The starting design is a 67-residue minibinder of four helices, modelled against the EH domain of Increased rDNA silencing protein 4 from Yarrowia lipolytica. All structures and effects on binding described here are computed predictions, not measurements.

Target: MSGENIGNDDVVVSDQNDAVHGYIVSRLWRRSRLPDERLSDIWELVDRCNDGTLDREGFLVGMWLVDQCLYGRKLPNKVDPRVWGSVGRL

Starting design: SESEEEAEEAARSLLSRGPFRRVFERILEKLSDPKKREEVLKIIEKALDKAEPRNFIAALSEALDSL

The predicted pose of the binder on its target:
Amino acid sequence: MSGENIGNDDVVVSDQNDAVHGYIVSRLWRRSRLPDERLSDIWELVDRCNDGTLDREGFLVGMWLVDQCLYGRKLPNKVDPRVWGSVGRL
Amino acid sequence: SESEEEAEEAARSLLSRGPFRRVFERILEKLSDPKKREEVLKIIEKALDKAEPRNFIAALSEALDSL
């Protein structure tokens, strides 16, 4: 018994409803005073939609990376899957 | 390994800052709404312009409380 249409818009909608347009993300992140090149690197690390927006997880991890850089930490070459898991809906 | 230590520290930072994560989720909610996002962003920008860079998250939290 499947019970539900898991491929329907209703199941996926919650993540898409939380998407943030890149223009908004850029303006917010620039207030951190990190260099634009650094902010671009952060975007590339978390951009999974490839549509000019960040999904919920991408925004959360991106904000965390901004904060890490403000505390003097280096950006990783790749976001660890455990970090992605920590912002999941569980 | 250095990458594993970085991952553990990153996860611990996110988890140990639970209210911090909640601030991010509140901002996401406000900035994803096309009707309100410009107004909210301007309020946030004013608050962040007054804050020291390392107080970025605290300034965001204060701005959100004012909404």

Binder helix 2 lays Phe24, Ile27 and Leu28 across a largely hydrophobic surface that includes target Phe59, Leu60, Met63 and Trp64. Helix 3 pairs Glu38, Glu45 and Asp49 with target Arg27 and Arg31, while helix 4 sets Phe56 against target Val66 and Leu70. Each variant substitutes binder residues in the incumbent, the best design so far, and is compared with it.

The first variant, F20Y, alters a helix 2 residue that only grazes target Asp67. The substitution is predicted to make the design bind better, and it is kept. Tyr20 still only grazes Asp67, although binder Glu38 gains a hydrogen bond to target Tyr23. The local contacts do not explain the improvement.

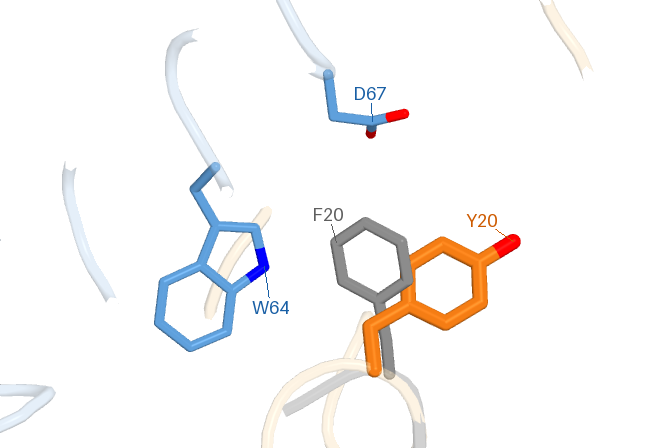
F20Y beside target Trp64 and Asp67, with the old side chain in gray, the new one in orange and target residues in blue. The close-ups each come from a single predicted structure, whose polar contacts are dashed; the text goes by what most predictions agree on, which may be fewer bonds.

F56Y changes the helix 4 ring that rests on target Arg31, Ser32, Val66 and Leu70. On this prediction, binding would be about the same, so Phe56 stays. The tyrosine hydrogen-bonds to the backbone of target Leu28 and reaches Met63, but losses elsewhere, including the bond to target Tyr23, may offset this.

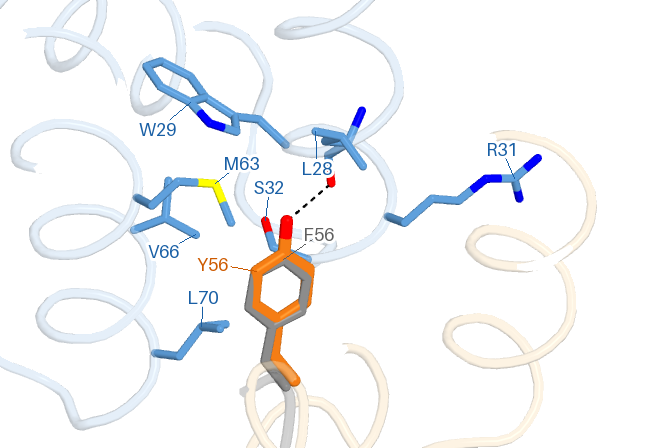
F56Y among target Leu28, Arg31, Ser32, Met63, Val66 and Leu70.

L41E+E45M+L48A+F56L replaces that ring and three helix 3 residues. Leu41 lies against target Ile24, Arg27 and Leu28, Glu45 forms a salt bridge with Arg27, and both Glu45 and Leu48 rest on target Arg31. The variant is predicted to bind far less tightly than the incumbent and is dropped. It cannot be placed reliably on the target, plausibly because hydrophobic packing and a charge pair are lost together.

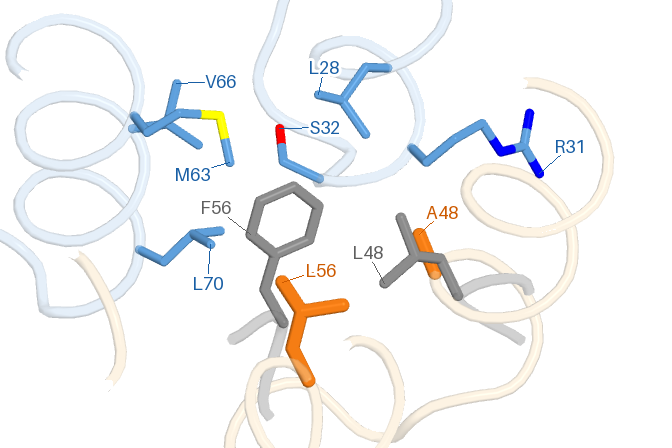
F56L and L48A, laid onto the incumbent's pose, near target Leu28, Arg31, Val66 and Leu70.

E38Q+D49E alters two acids on helix 3. Glu38 bonds to target Tyr23 and Arg27, and Asp49 pairs with target Arg31. With these substitutions, binding is expected to weaken greatly, and neither is kept. Gln38 hydrogen-bonds to Arg27 and Glu49 retains a backbone bond to target Arg33, but both salt bridges disappear. This suggests that the arginines need negative charge at the right reach.

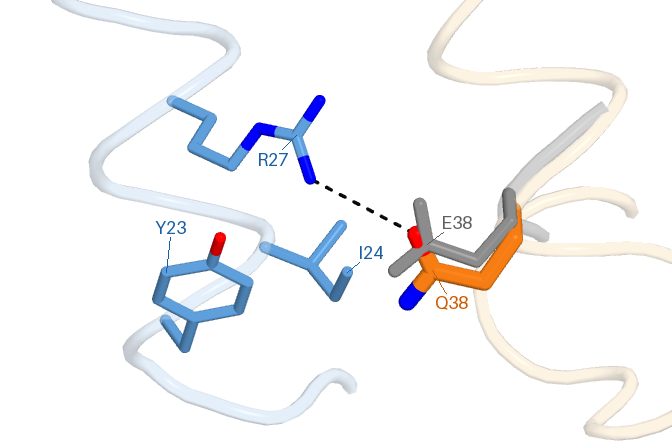
E38Q beside target Tyr23, Ile24 and Arg27.

L28E+D49Q changes Asp49 again, along with the helix 2 leucine that contacts target Asp18, Arg56 and Phe59. The pair makes predicted binding much worse and is discarded. No dependable pose emerges. Placing a carboxylate near target Asp18 and Phe59 could be responsible, as could neutralizing the partner of Arg31.

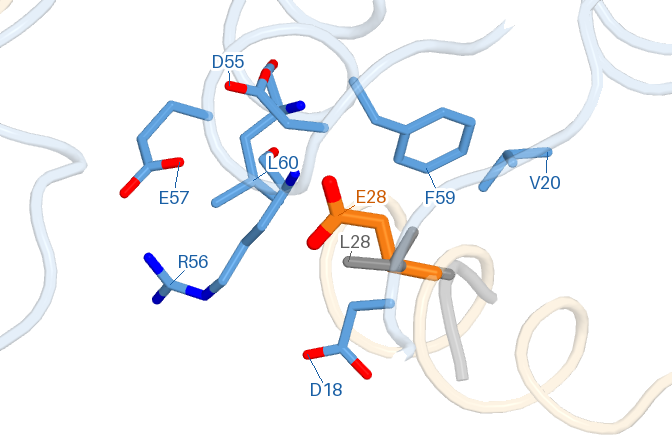
L28E, laid onto the incumbent's pose, near target Asp18, Val20, Arg56 and Phe59.

S16A changes a helix 1 serine with no consistent target contact. Modelled binding is about the same, and the incumbent stands. Alanine also stays clear of the target, which probably explains the indifference.

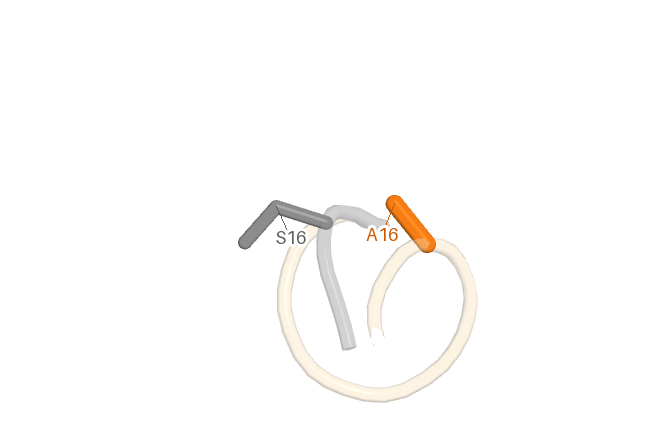
S16A, with no target residue close enough to be drawn.

I27L reshapes a helix 2 side chain that sits on target Phe59. This variant is predicted to bind more tightly and becomes the incumbent. Leu27 reaches target Met63 as well as Phe59, so its different branching may fit the hydrophobic surface better in this design.

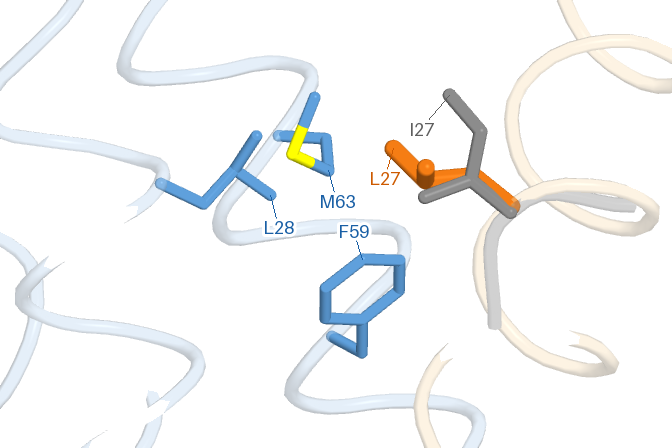
I27L against target Leu28, Phe59 and Met63.

S32Y+R37Q+D49E+F56D spans three helices. Ser32 touches target Asp18, Arg37 lies on target Ile24, Asp49 pairs with target Arg31, and Phe56 sits among target Ser32, Met63, Val66 and Leu70. Binding is expected to weaken sharply, and the set is rejected. The pose is too uncertain to read, but an aspartate in the ring's largely nonpolar site is one likely cost.

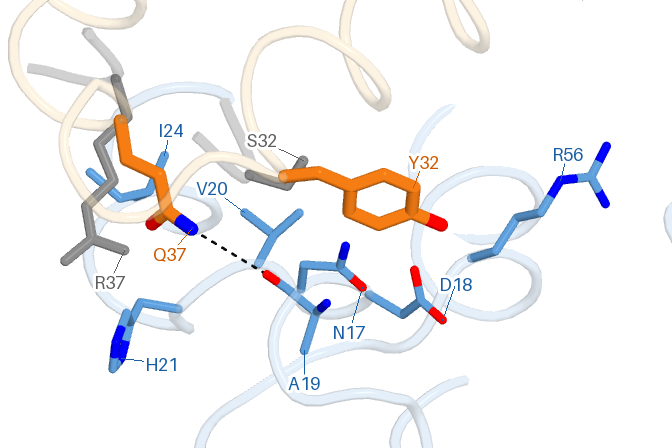
S32Y and R37Q near target Asp18, Val20 and Ile24.

E25Q neutralizes the helix 2 glutamate that forms a salt bridge with target Arg56. It makes computed binding worse, so Glu25 stays. Gln25 only brushes Arg56, the pose shifts, and binder Leu27 loses target Met63. The charge pair may help hold helix 2 in place at this stage.

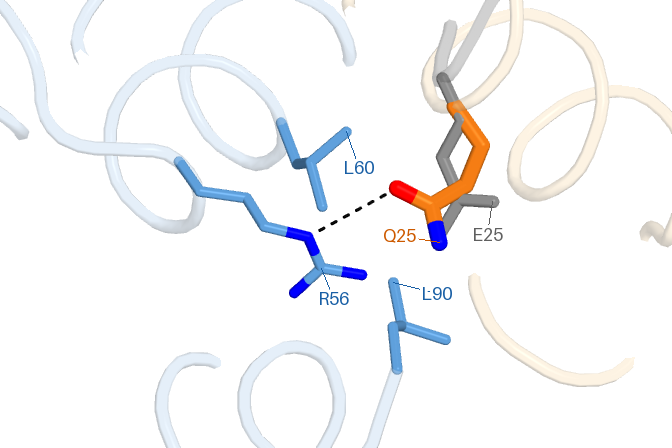
E25Q beside target Arg56, Leu60 and Leu90.

L28V+F56Y shortens the leucine lying on target Arg56 and Phe59 and again adds a hydroxyl to the ring beside target Met63, Val66 and Leu70. On this prediction, binding would be stronger, and both substitutions are carried forward. Val28 contacts target Val12 instead, while Tyr56 keeps the ring's packing, adds target Arg31 and hydrogen-bonds to the backbone of target Leu28. Since F56Y alone was neutral earlier, the gain may depend on the valine, the combination or the binder's Leu27 background.

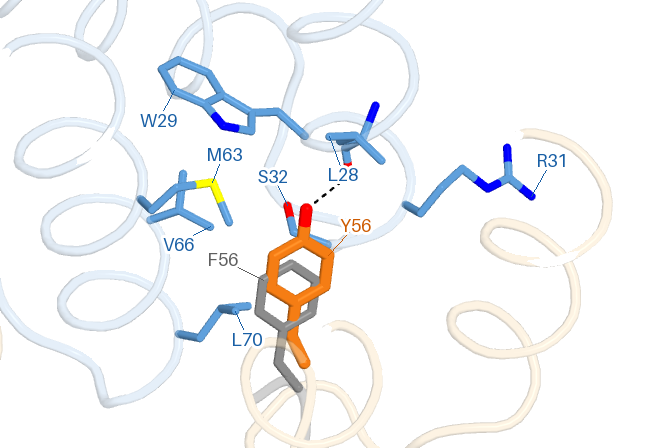
F56Y with target Leu28, Arg31, Ser32, Met63, Val66 and Leu70.

S16A is next made in the new incumbent, where the serine still lacks a steady partner. The variant is predicted to bind about as tightly and is not retained. Ala16 again forms no lasting contact.

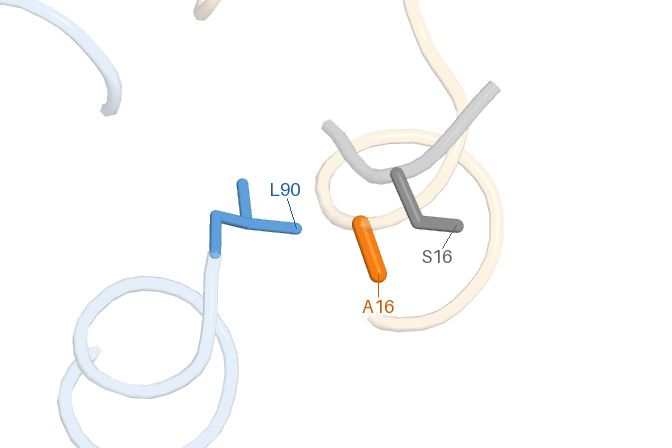
S16A with target Leu90 nearby.

L27I restores the original residue where leucine now touches target Leu28 and Phe59. Binding is expected to stay about the same, and Leu27 remains. Isoleucine trades target Phe59 for Val20 while keeping Leu28, apparently an even exchange of hydrophobic contacts.

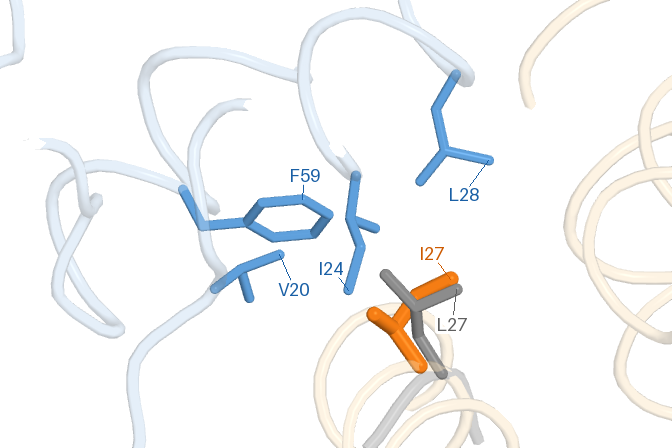
L27I among target Val20, Ile24, Leu28 and Phe59.

S16A+L27I combines the changes to the unengaged serine and the leucine on target Leu28 and Phe59. Together they make no appreciable difference to predicted binding, and the incumbent is unchanged. Each new residue behaves as it did alone, consistent with two independent, neutral substitutions.

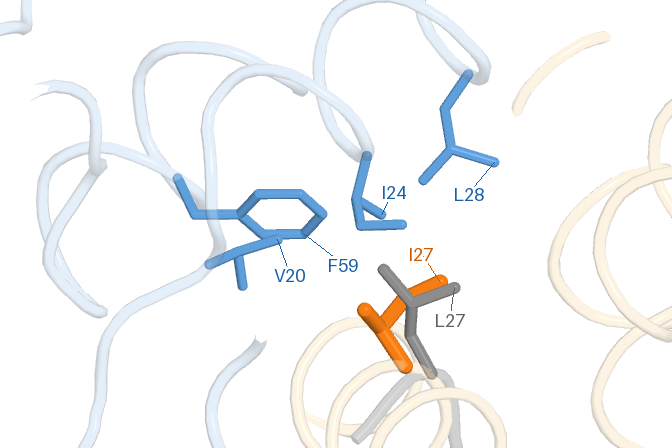
L27I in the double variant, with target Val20, Ile24, Leu28 and Phe59.

In R21N+R37Y+K50F+I57F, the outgoing Arg21 sits near the like charge of target Arg56, Arg37 rests on target Ile24, Lys50 grazes target Arg33, and Ile57 lies against target Asp67. Modelled binding is weaker, and none is kept. Asn21 hydrogen-bonds to Arg56 and touches target Leu60, while Tyr37 and Phe50 keep their predecessors' contacts. Phe57 leaves Asp67 and only skims target Met63. That loss may outweigh the relief of charge repulsion, though no substitution is isolated.

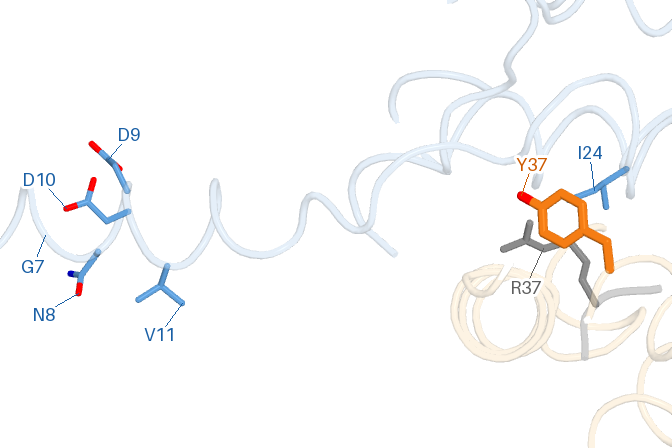
R37Y near target Asn8, Val11 and Ile24.

K36R exchanges a helix 3 lysine that has no stable contact with the target. The variant is predicted to bind about as tightly as the incumbent and is set aside. Arg36 keeps the charge and likewise finds no partner, which probably accounts for the result.

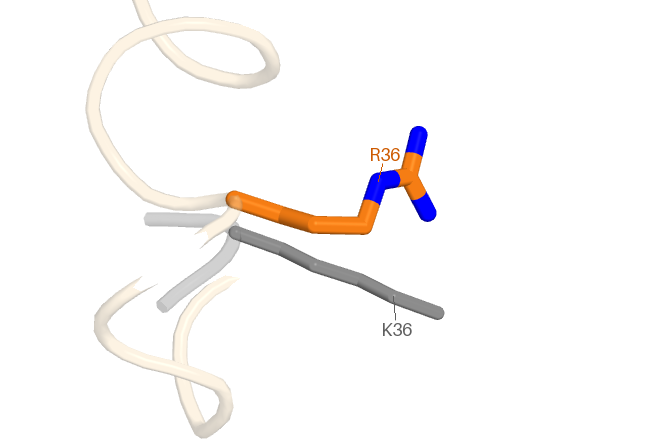
K36R, with no target residue near enough to be shown.

P19E+L27I+S61L+L67V changes the leucine on target Leu28 and Phe59, plus three residues without steady contacts, in helix 2, in helix 4 and at the C-terminus. Binding is expected to improve, and all four are adopted. Ile27 again meets target Val20 and Leu28, while the others stay off the interface. L27I alone was neutral, so the contacts do not explain the gain, and an effect on the binder's own fold is possible.

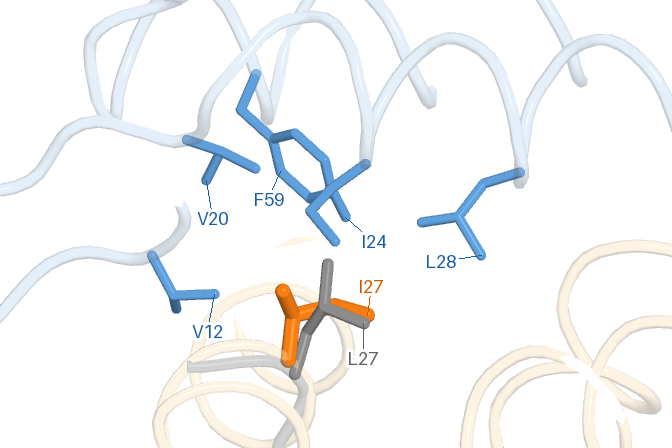
L27I with target Val12, Val20, Ile24, Leu28 and Phe59.

Y56K replaces the tyrosine that bonds to the backbone of target Leu28 and nestles against Ser32, Met63, Val66 and Leu70. It makes predicted binding worse and is rejected. Lys56 hydrogen-bonds to the backbone of target Arg31 but loses the ring's packing, and neighboring contacts with target Asp67 and Tyr71 also go. A hydrogen bond alone seems unable to replace aromatic bulk here.

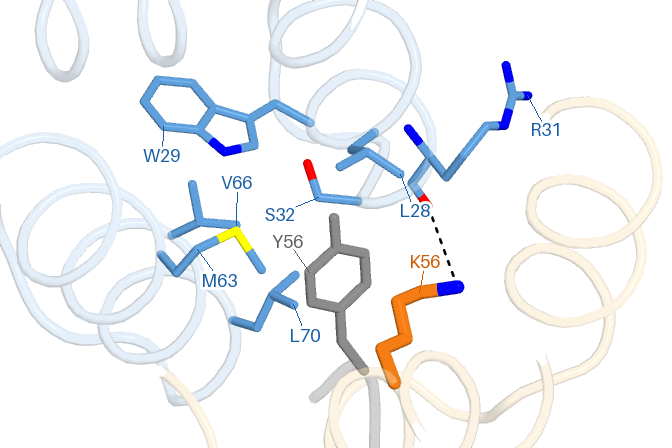
Y56K among target Leu28, Arg31, Ser32, Met63, Val66 and Leu70.

The best design overall carries P19E+F20Y+L28V+F56Y+S61L+L67V, with position 27 back at isoleucine. It is predicted to bind far better than the starting design, and its interface is modelled with confidence.

Final design: SESEEEAEEAARSLLSRGEYRRVFERIVEKLSDPKKREEVLKIIEKALDKAEPRNYIAALLEALDSV

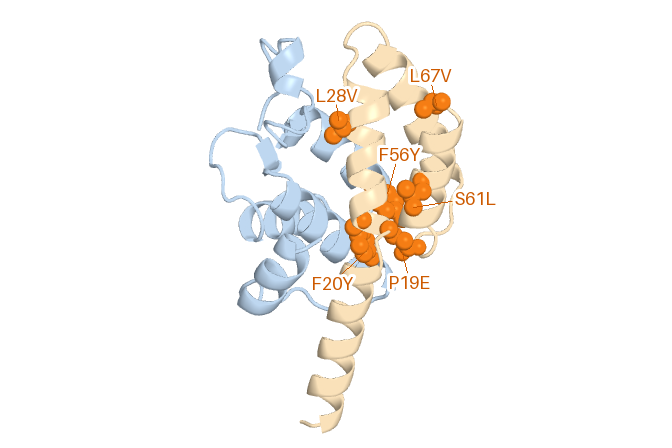
The final complex, with the target in pale blue, the binder in pale orange and side chains that differ from the start as orange spheres.

The predictions favor a binder that covers this target's hydrophobic surface with helix 2. In the final model, Tyr20 lies on target Leu60, Met63 and Trp64 and hydrogen-bonds to Asp67, while binder Phe24 covers target Val20 and Phe59. Binder positions 27 and 28 suit aliphatic side chains, with leucine or isoleucine serving at 27 once Val28 and Tyr56 are present. Position 56 favors an aromatic ring against target Met63, Val66 and Leu70. On helix 3, Glu38, Glu45 and Asp49 complement target Arg27 and Arg31, with binder Leu41 and Leu48 packing alongside.

The changes to avoid, on these predictions, are charge at position 56, neutralizing Glu25, and disturbing the helix 3 acids or the interface leucines at 41 and 48, although the helix 3 evidence comes only from combined substitutions. Conservative changes at the noncontacting positions 16 and 36 make little computed difference.